# Minibinder design against an OmpR/PhoB-type domain

The target is an OmpR/PhoB-type domain-containing protein from Actinomycetota.

Target sequence: METSARLAAQEAAVLKALLECRGRVVGRRELARLAGIAELNDRRCDSLLVAIRRHLGPDSIRTVRGRGWMLVPVAVDRAEVLLAA

Starting binder sequence: SFEDELSEEELEFLLNFYKKFLKNMIKALKGVKSLGKLKKQIKKSSKKYKKILKSKKSNKKKLKKARKIFDEVLDLIYDNKIDDEIFDKMIYNQ

Predicted structure:
């Protein structure tokens, strides 16, 4: 399904956090802090990441079990374009 | 869709990224005697991955298999509960 060219506010905030931490694995608590989301439970976090992956692709963000998520290098330029929209 | 937007160049870059990542993981375990079994398991996965890269399959099919192998390796790392110092070397060492 084609989505709009723009991310929702919380989706954009999470992607910005991952982009600022490119090359690193970011846990849920740190994502919440960097994105300015007061309560970021597992379900909400998964939902936001699914939305981001729909725009950037399933390989754009790697899940690292027990540690968090990492923006994959091929997704950096695409993330910057998406956030500028 | 996203799959239609990946260029051949982007597919090759991502395949190479996974290849380098597996090499770095093995390198990070050099001399870590308590994780010798993990190192051998990751070496087996790396051999399997190299075979996939040499195959005649399209890069999209190769990437599908690469993701499966990479997920399996991440599960091995999780199961071995390695400390943060070794983990950081495996992930961030190019």
């Amino acid at each position: 399904m084609e989505t709009s060219a723009r991310l929702a506010a919380q989706e954009a905030a999470v992607l910005k956090a991952l982009l600022e931490c490119r090359g690193r694995v970011v846990g849920r608590r740190e994502l919440a802090r960097l994105a300015g989301i007061a309560e970021l439970n597992d379900r909400r976090c998964d939902s936001l990441l699914v939305a981001i992956r729909r725009h950037l692709g399933p390989d754009s963000i790697r899940t690292v079990r027990g540690r968090g998520w990492m923006l994959v290098p091929v997704a950096v330029d695409r993330a910057e374009v998406l956030l500028a929209a | 869709s996203f799959e239609d937007e990946l260029s051949e160049e982007e597919l090759e870059f991502l395949l190479n990224f996974y290849k380098k990542f597996l090499k770095n993981m093995i390198k990070a375990l050099k001399g870590v005697k308590s994780l010798g079994k993990l190192k051998k398991q990751i070496k087996k996965s790396s051999k399997k991955y190299k075979k996939i890269l040499k195959s005649k399959k399209s890069n999209k099919k190769k990437l599908k298999k690469a993701r499966k192998i990479f997920d399996e390796v991440l599960d091995l790392i999780y199961d071995n509960k390695i400390d943060d110092e070794i983990f950081d070397k495996m992930i961030y060492n190019q």

All structures and outcomes described here are computed predictions, plausible but not verified by experiment.

## Binder helices 1 and 3

Our model suggests that mutating the starting binder with E10->D, K27->T and L35->D hinders recognition of the target. Binder E10 forms a salt bridge with target R78, while K27 and L35 make no steady contact. Aspartate keeps the charge of E10 but may be too short to reach. The new complex cannot be modelled reliably, so this remains a guess, and the start stays the current lead.

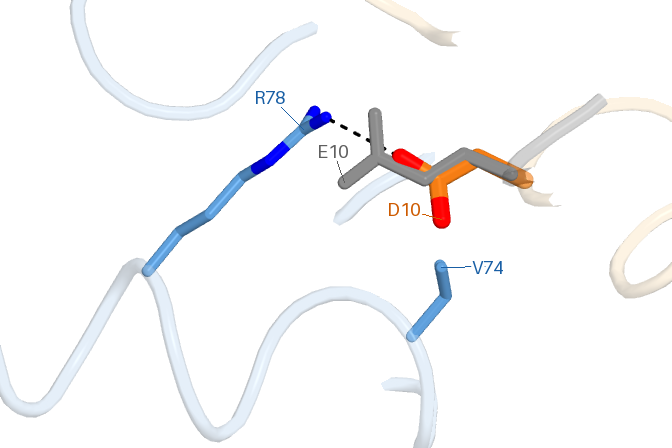
E10->D beside target V74 and R78, with the old side chain gray, the new one orange and target residues blue. Here and below, any dashes link polar atoms that lie close in one sampled model; the discussion ignores those that don't recur across predictions.

Status of E10->L, Y18->E and Y78->S: predicted affinity diminished versus the current lead. Leucine cannot form the salt bridge to target R78, and serine lacks the ring that binder Y78 lays against target R65 and G66. Binder Y18 only grazes target D59 and R62. With no dependable structure for this design, we cannot tell which loss matters.

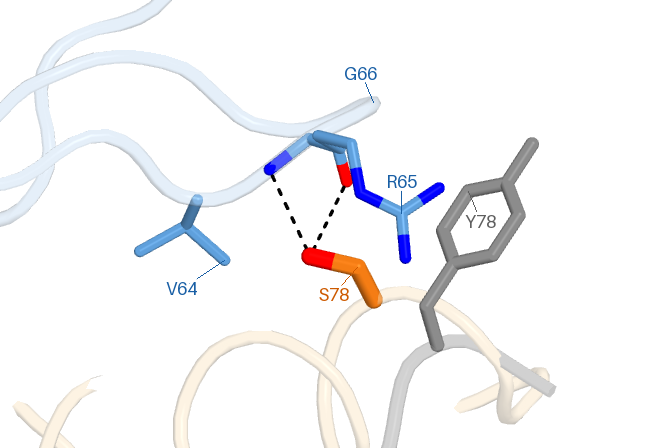
Y78->S beside target V64, R65 and G66.

Swap in F21->I and R67->L, and the design ends up a far stronger predicted binder. Binder F21 touches target M70, a contact that I21 gives up. Binder R67 rests on target D59 and forms a salt bridge with it, whereas L67 keeps only the packing. Lost contacts do not explain a gain, though smaller side chains might let the helices settle better. Both mutations are carried forward in the new current lead.

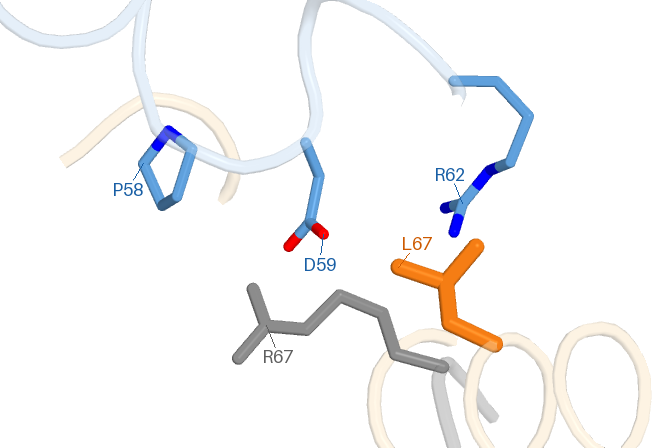
Binder R67->L beside target P58, D59 and R62.

It would seem that L67->D with Y78->F leaves predicted affinity far lower. Binder F78 still lies against target R65 and G66, as tyrosine does. Binder D67 gains a salt bridge to target R62, but puts a negative charge beside target D59, where leucine had packed. Repulsion between the two carboxylates plausibly outweighs the new pairing.

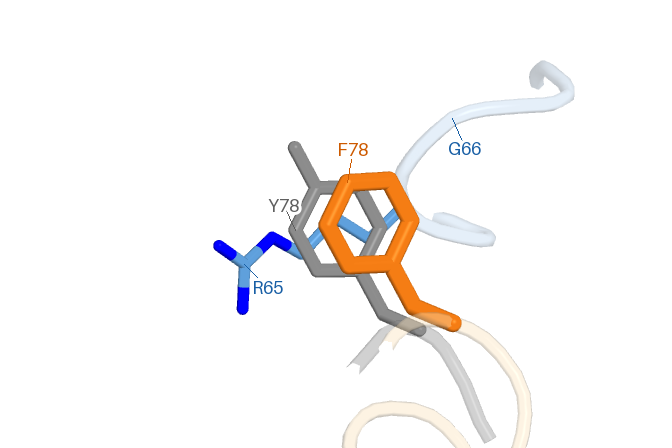
Y78->F beside target R65 and G66.

If F17->W, L67->E and I82->E are introduced, the predicted verdict for binding is severe impairment. In the current lead, F17 covers target M70 and P73, and I82 makes a backbone hydrogen bond to target R67. Tryptophan may crowd the first site, and E67 could again bring an acid near target D59. The model cannot place this design with confidence, so neither idea can be checked.

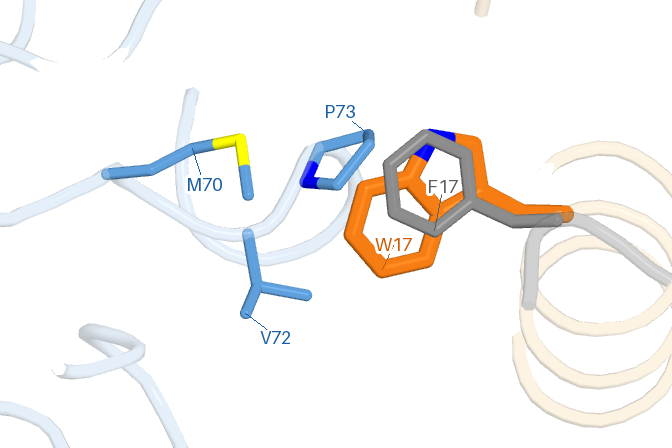
F17->W beside target M70, V72 and P73.

## The binder's ends and its nonpolar face

Quick pass on F2->D, D84->N and F87->H: they seem to hurt predicted binding badly. Binder F2 nestles among target residues including L56, V74 and R78. At the other end, D84 pairs with target R67, and F87 lies on target V25, V64 and R67. No reliable complex emerges, perhaps because both ends lose nonpolar surface just as the salt bridge loses its acid.

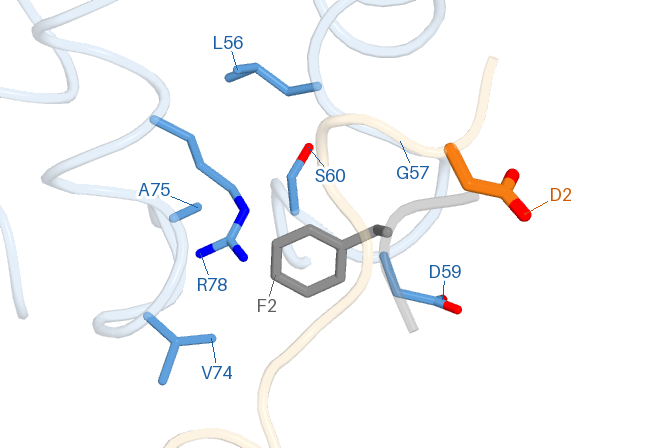
F2->D, overlaid on the earlier design's pose, near target L56, D59, V74 and R78.

Our model suggests that L14->Q, L74->F and L76->K greatly hinder recognition of the target. Binder L14 meets target V72 and V74, a nonpolar patch that probably suits glutamine poorly. Binder L74 touches target R62, while L76 has no lasting target contact. The new binding arrangement is uncertain, and any of the three could contribute.

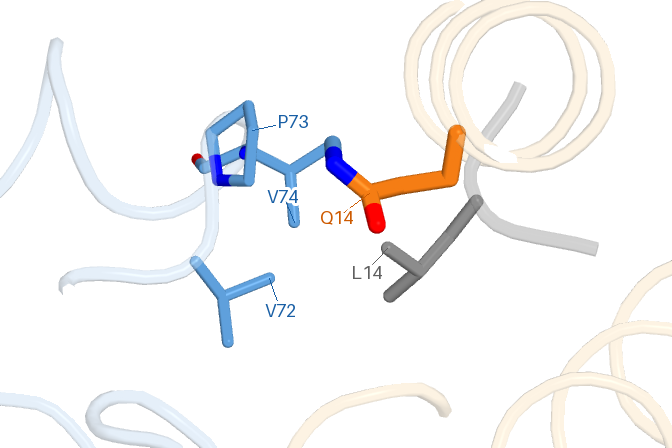
L14->Q beside target V72, P73 and V74.

Status of L29->M with Y78->F: predicted affinity roughly retained, and the current lead is kept. Binder position 29 makes no steady contact with either side chain, and F78 preserves the packing on target R65 and G66. The tyrosine hydroxyl therefore looks dispensable, which points to L67->D as the likely problem in its earlier pairing with Y78->F.

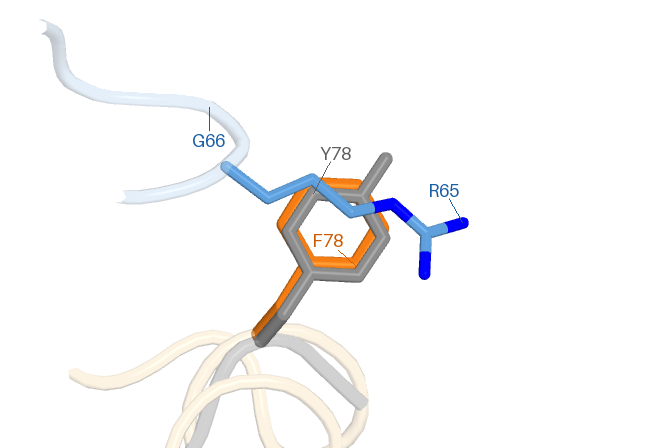
Y78->F next to target R65 and G66.

## Binder helices 4 and 1

Swap in F87->Y and Y92->V, and the design ends up a far weaker predicted binder. Binder Y87 keeps target V64 and R67 but loses V25. Binder V92 still touches target R24, but lacks the hydrogen bond from Y92 to the V25 backbone. Both mutations thus loosen the hold on target V25, and a new contact there from binder I91 apparently cannot compensate.

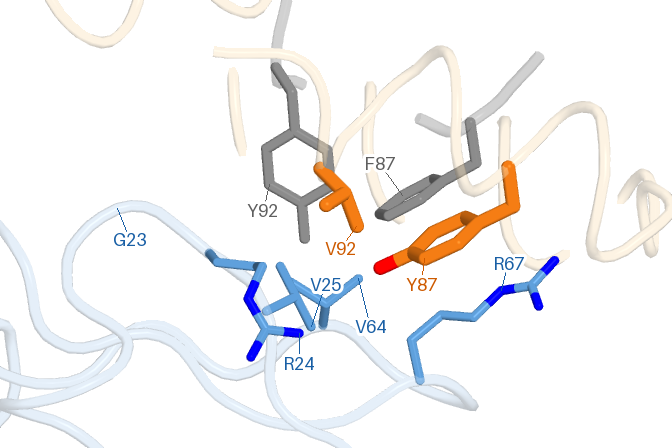
F87->Y and Y92->V beside target R24, V25, V64 and R67.

It would seem that L6->D, D83->K and F87->Y leave computed affinity much lower. Binder L6 only brushes target V74 and R78, and D83 just reaches target R67, which a lysine might repel. Tyrosine at binder position 87 again accompanies a loss, suggesting that its hydroxyl fits poorly near the target's valines. However, that mutation is never tested alone, and this design has no trustworthy bound structure.

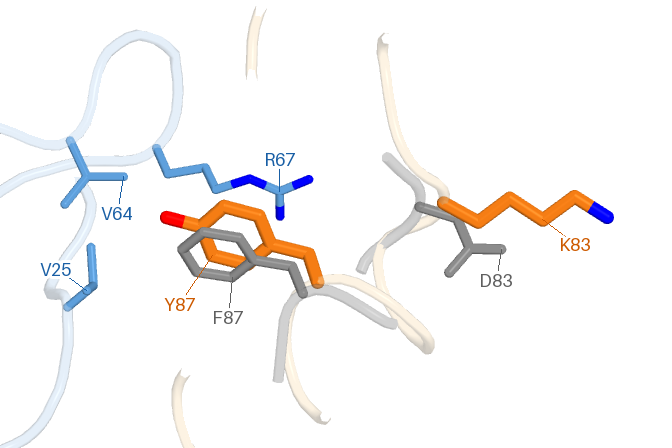
F87->Y and D83->K, overlaid on the earlier design's pose, near target V25, V64 and R67.

If E10->T, L14->K and F17->R are introduced, the expected verdict is a large impairment of binding. Threonine cannot keep the salt bridge to target R78. Meanwhile, positive charges replace the binder side chains that cover target M70, V72, P73 and V74. Burying charge against nonpolar surface is costly, which may be why the model finds no convincing fit.

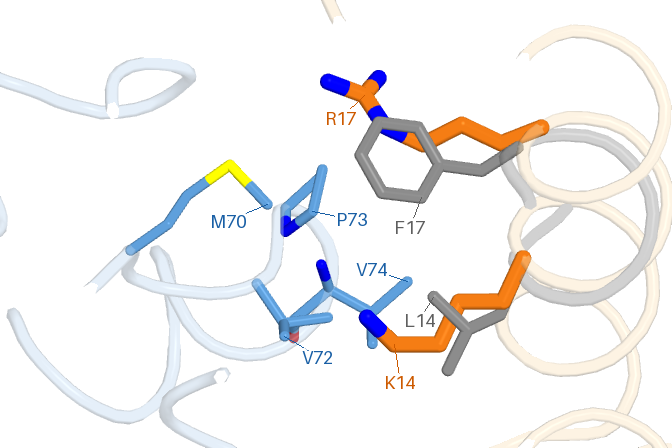
F17->R and L14->K, overlaid on the earlier design's pose, near target M70, V72, P73 and V74.

Quick pass on F17->R, L67->V and D84->L: they seem to hurt modelled binding sharply. Arginine again replaces the ring over target M70 and P73, valine shortens the side chain resting on target D59, and leucine removes the acid paired with target R67. Each is a plausible cost, but the new contacts cannot be established.

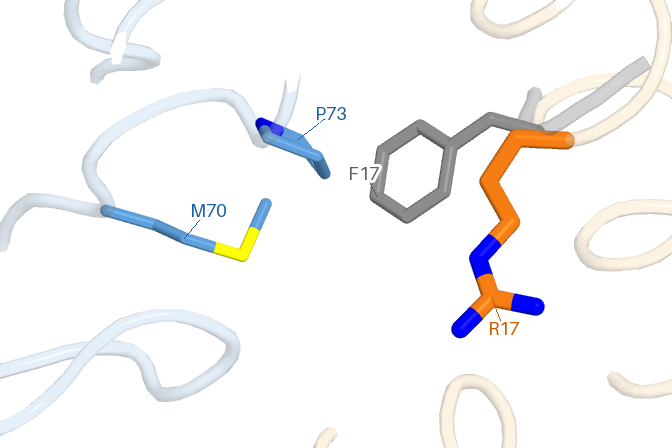
F17->R, overlaid on the earlier design's pose, near target M70 and P73.

Our model suggests that E10->L, I91->M and Y92->D hinder recognition of the target. Binder L10 gives up the salt bridge to target R78, although binder E5 forms one instead. Unlike I91, M91 reaches target V25 and M70. Binder D92, however, loses both the packing on target R24 and the hydrogen bond to the V25 backbone. The gains appear too small to repay the losses.

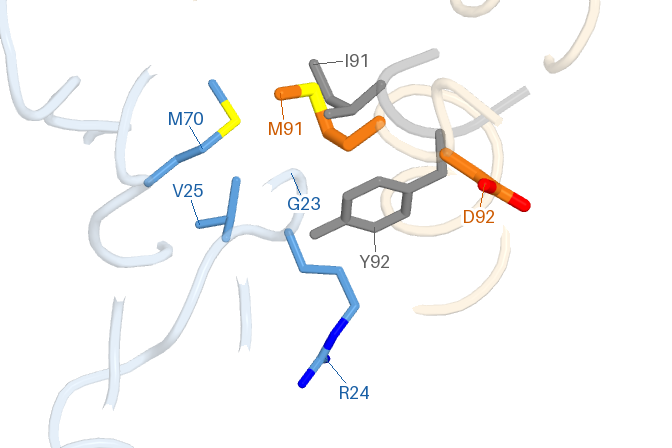
I91->M and Y92->D beside target G23, R24, V25 and M70.

Status of E3->A, I82->E and D84->G: predicted affinity greatly diminished versus the current lead. Removing binder E3 should relieve repulsion from target D59. Yet binder I82 and D84 both hold target R67, and glycine removes the salt bridge while possibly destabilizing helix 4. Damage there may dominate, though the complex is too uncertain to show it.

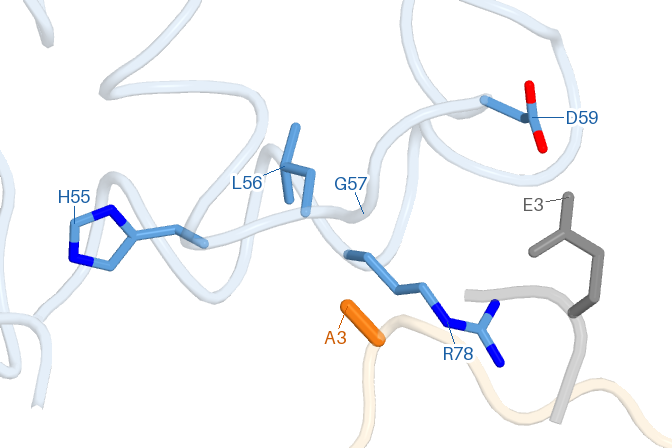
E3->A, overlaid on the earlier design's pose, near target H55, G57, D59 and R78.

Swap in L14->Q, L74->F and Y92->F, and the design is predicted to end up a much weaker binder. Phenylalanine lacks the hydroxyl that binder Y92 can offer the backbone of target V25. The other mutations alter side chains that meet target V72, V74 and R62. Both designs containing that pair fail to dock convincingly, which casts suspicion on the pair without separating its members.

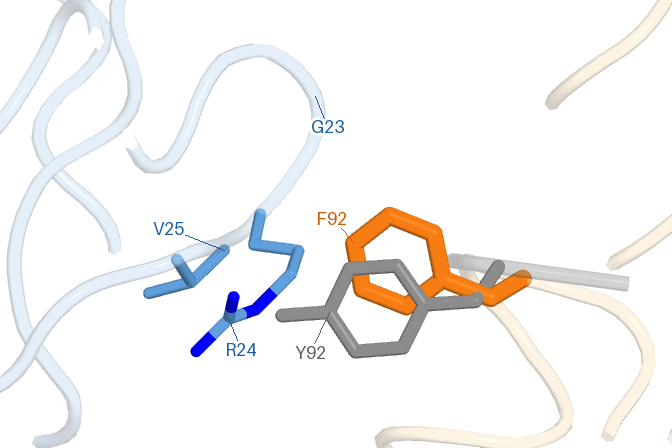
Y92->F, overlaid on the earlier design's pose, near target G23, R24 and V25.

## The binder's N-terminal loop and helix 3

It would seem that F2->L, Y78->R and Y92->Q leave predicted affinity far lower. Of the broad patch under binder F2, leucine retains only target S60 and R78. Binder R78 loses target G66 and sets a positive charge next to target R65. Since Q92 preserves the hydrogen bond to the target V25 backbone, the reduced packing and the repulsion are the likelier causes.

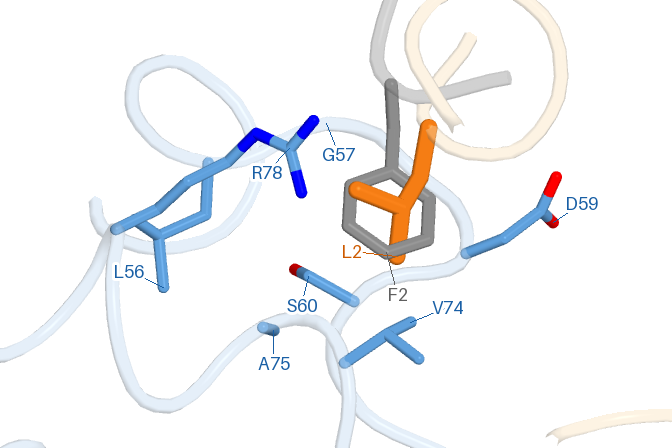
F2->L beside target L56, S60, V74 and R78.

If L67->R, L74->Y and Y78->F are introduced, the computed verdict for binding is strong impairment. Binder R67 regains its salt bridge to target D59, Y74 touches target V64 as well as R62, and F78 keeps the existing packing. These contacts do not explain the result. Because Y78->F appears tolerated, the larger residues at binder positions 67 and 74 are the suspects.

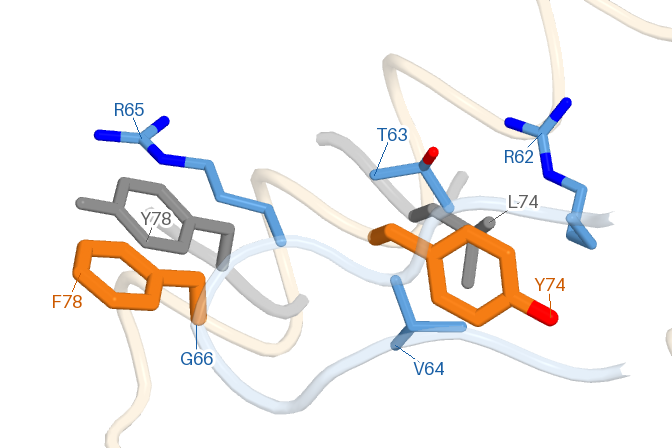
L74->Y and Y78->F beside target R62, V64, R65 and G66.

Quick pass on E5->Y, L6->Y and L67->N: they seem to help predicted binding greatly. Binder Y5 keeps the backbone hydrogen bond to target R78, adds a hydrogen bond to the target R54 backbone, and lies along target H55 to P58. Where L6 made only glancing contact, Y6 presses on target V74, A75 and R78 and hydrogen bonds to the target L56 backbone.

Binder N67 exchanges leucine's packing for hydrogen bonds to target D59 and R62. A neutral amide can both donate and accept, which may suit a site flanked by opposite charges. The individual contributions are unresolved, and all three mutations pass into the new current lead.

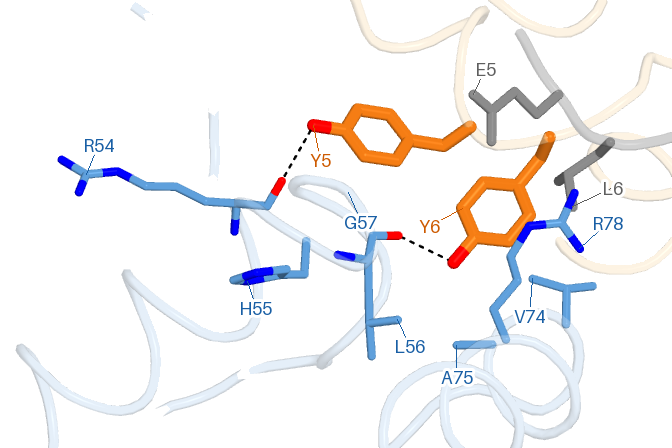
E5->Y and L6->Y beside target R54, H55, L56, V74 and R78.

Our model suggests that Y5->E, Y6->L and L74->Y strongly hinder recognition of the target. Binder E5 keeps only its backbone hydrogen bond to target R78, and L6 hardly reaches the surface. Binder Y74 adds target R62 to its contact with V64, while binder Y18 and F70 lose their hold on R62. Losing the loop tyrosines probably matters, but Y74 may also disturb its neighbours. The current lead is unchanged.

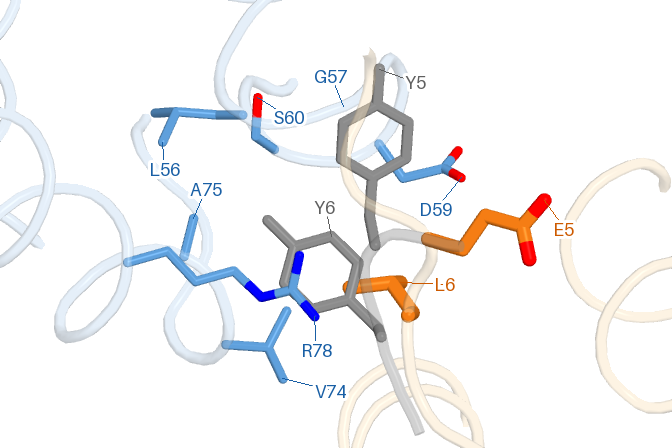
Y5->E and Y6->L beside target L56, D59, V74 and R78.

## The whole interface

The best design overall carries E5->Y, L6->Y, F21->I and R67->N relative to the start, and is predicted to bind far better, with a confidently modelled interface.

Final binder sequence: SFEDYYSEEELEFLLNFYKKILKNMIKALKGVKSLGKLKKQIKKSSKKYKKILKSKKSNKKKLKKANKIFDEVLDLIYDNKIDDEIFDKMIYNQ

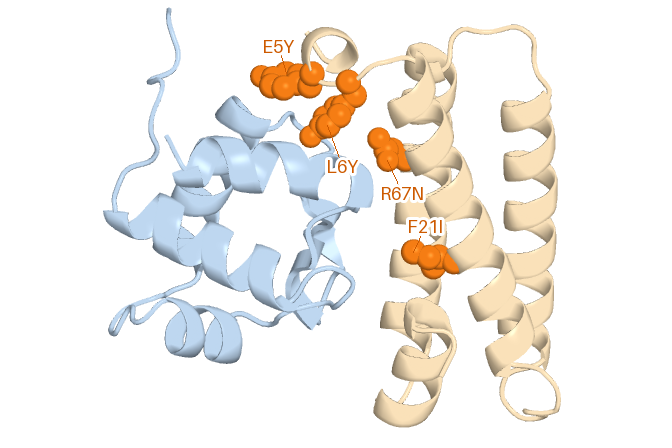
The final complex, with the target pale blue, the binder pale orange and side chains that differ from the start shown as orange spheres.

The predictions favor tyrosines at binder positions 5 and 6, where they combine ring packing with hydrogen bonds to the target backbone. In helix 1 they favor nonpolar F13, L14 and F17 over the target patch of M70, V72, P73 and V74. In helix 3, neutral N67 sits between target D59 and R62, L74 meets target V64, and position 78 appears to accept either tyrosine or phenylalanine. In helix 4, the preference is for F87 against target V25 and V64, and for Y92 to pack on target R24 while hydrogen bonding to the V25 backbone.

Binder acids complete the interface: E10, D71, D75 and D84 pair with target R78, R62, R65 and R67, respectively. Because mutations come in groups and some positions are never varied, these preferences are inferences. The predictions argue against polar or charged residues at binder positions 14 and 17, either charge at 67, aromatic rings at 74, a positive charge at 78, a more polar ring at 87, and removal of the acid at 84.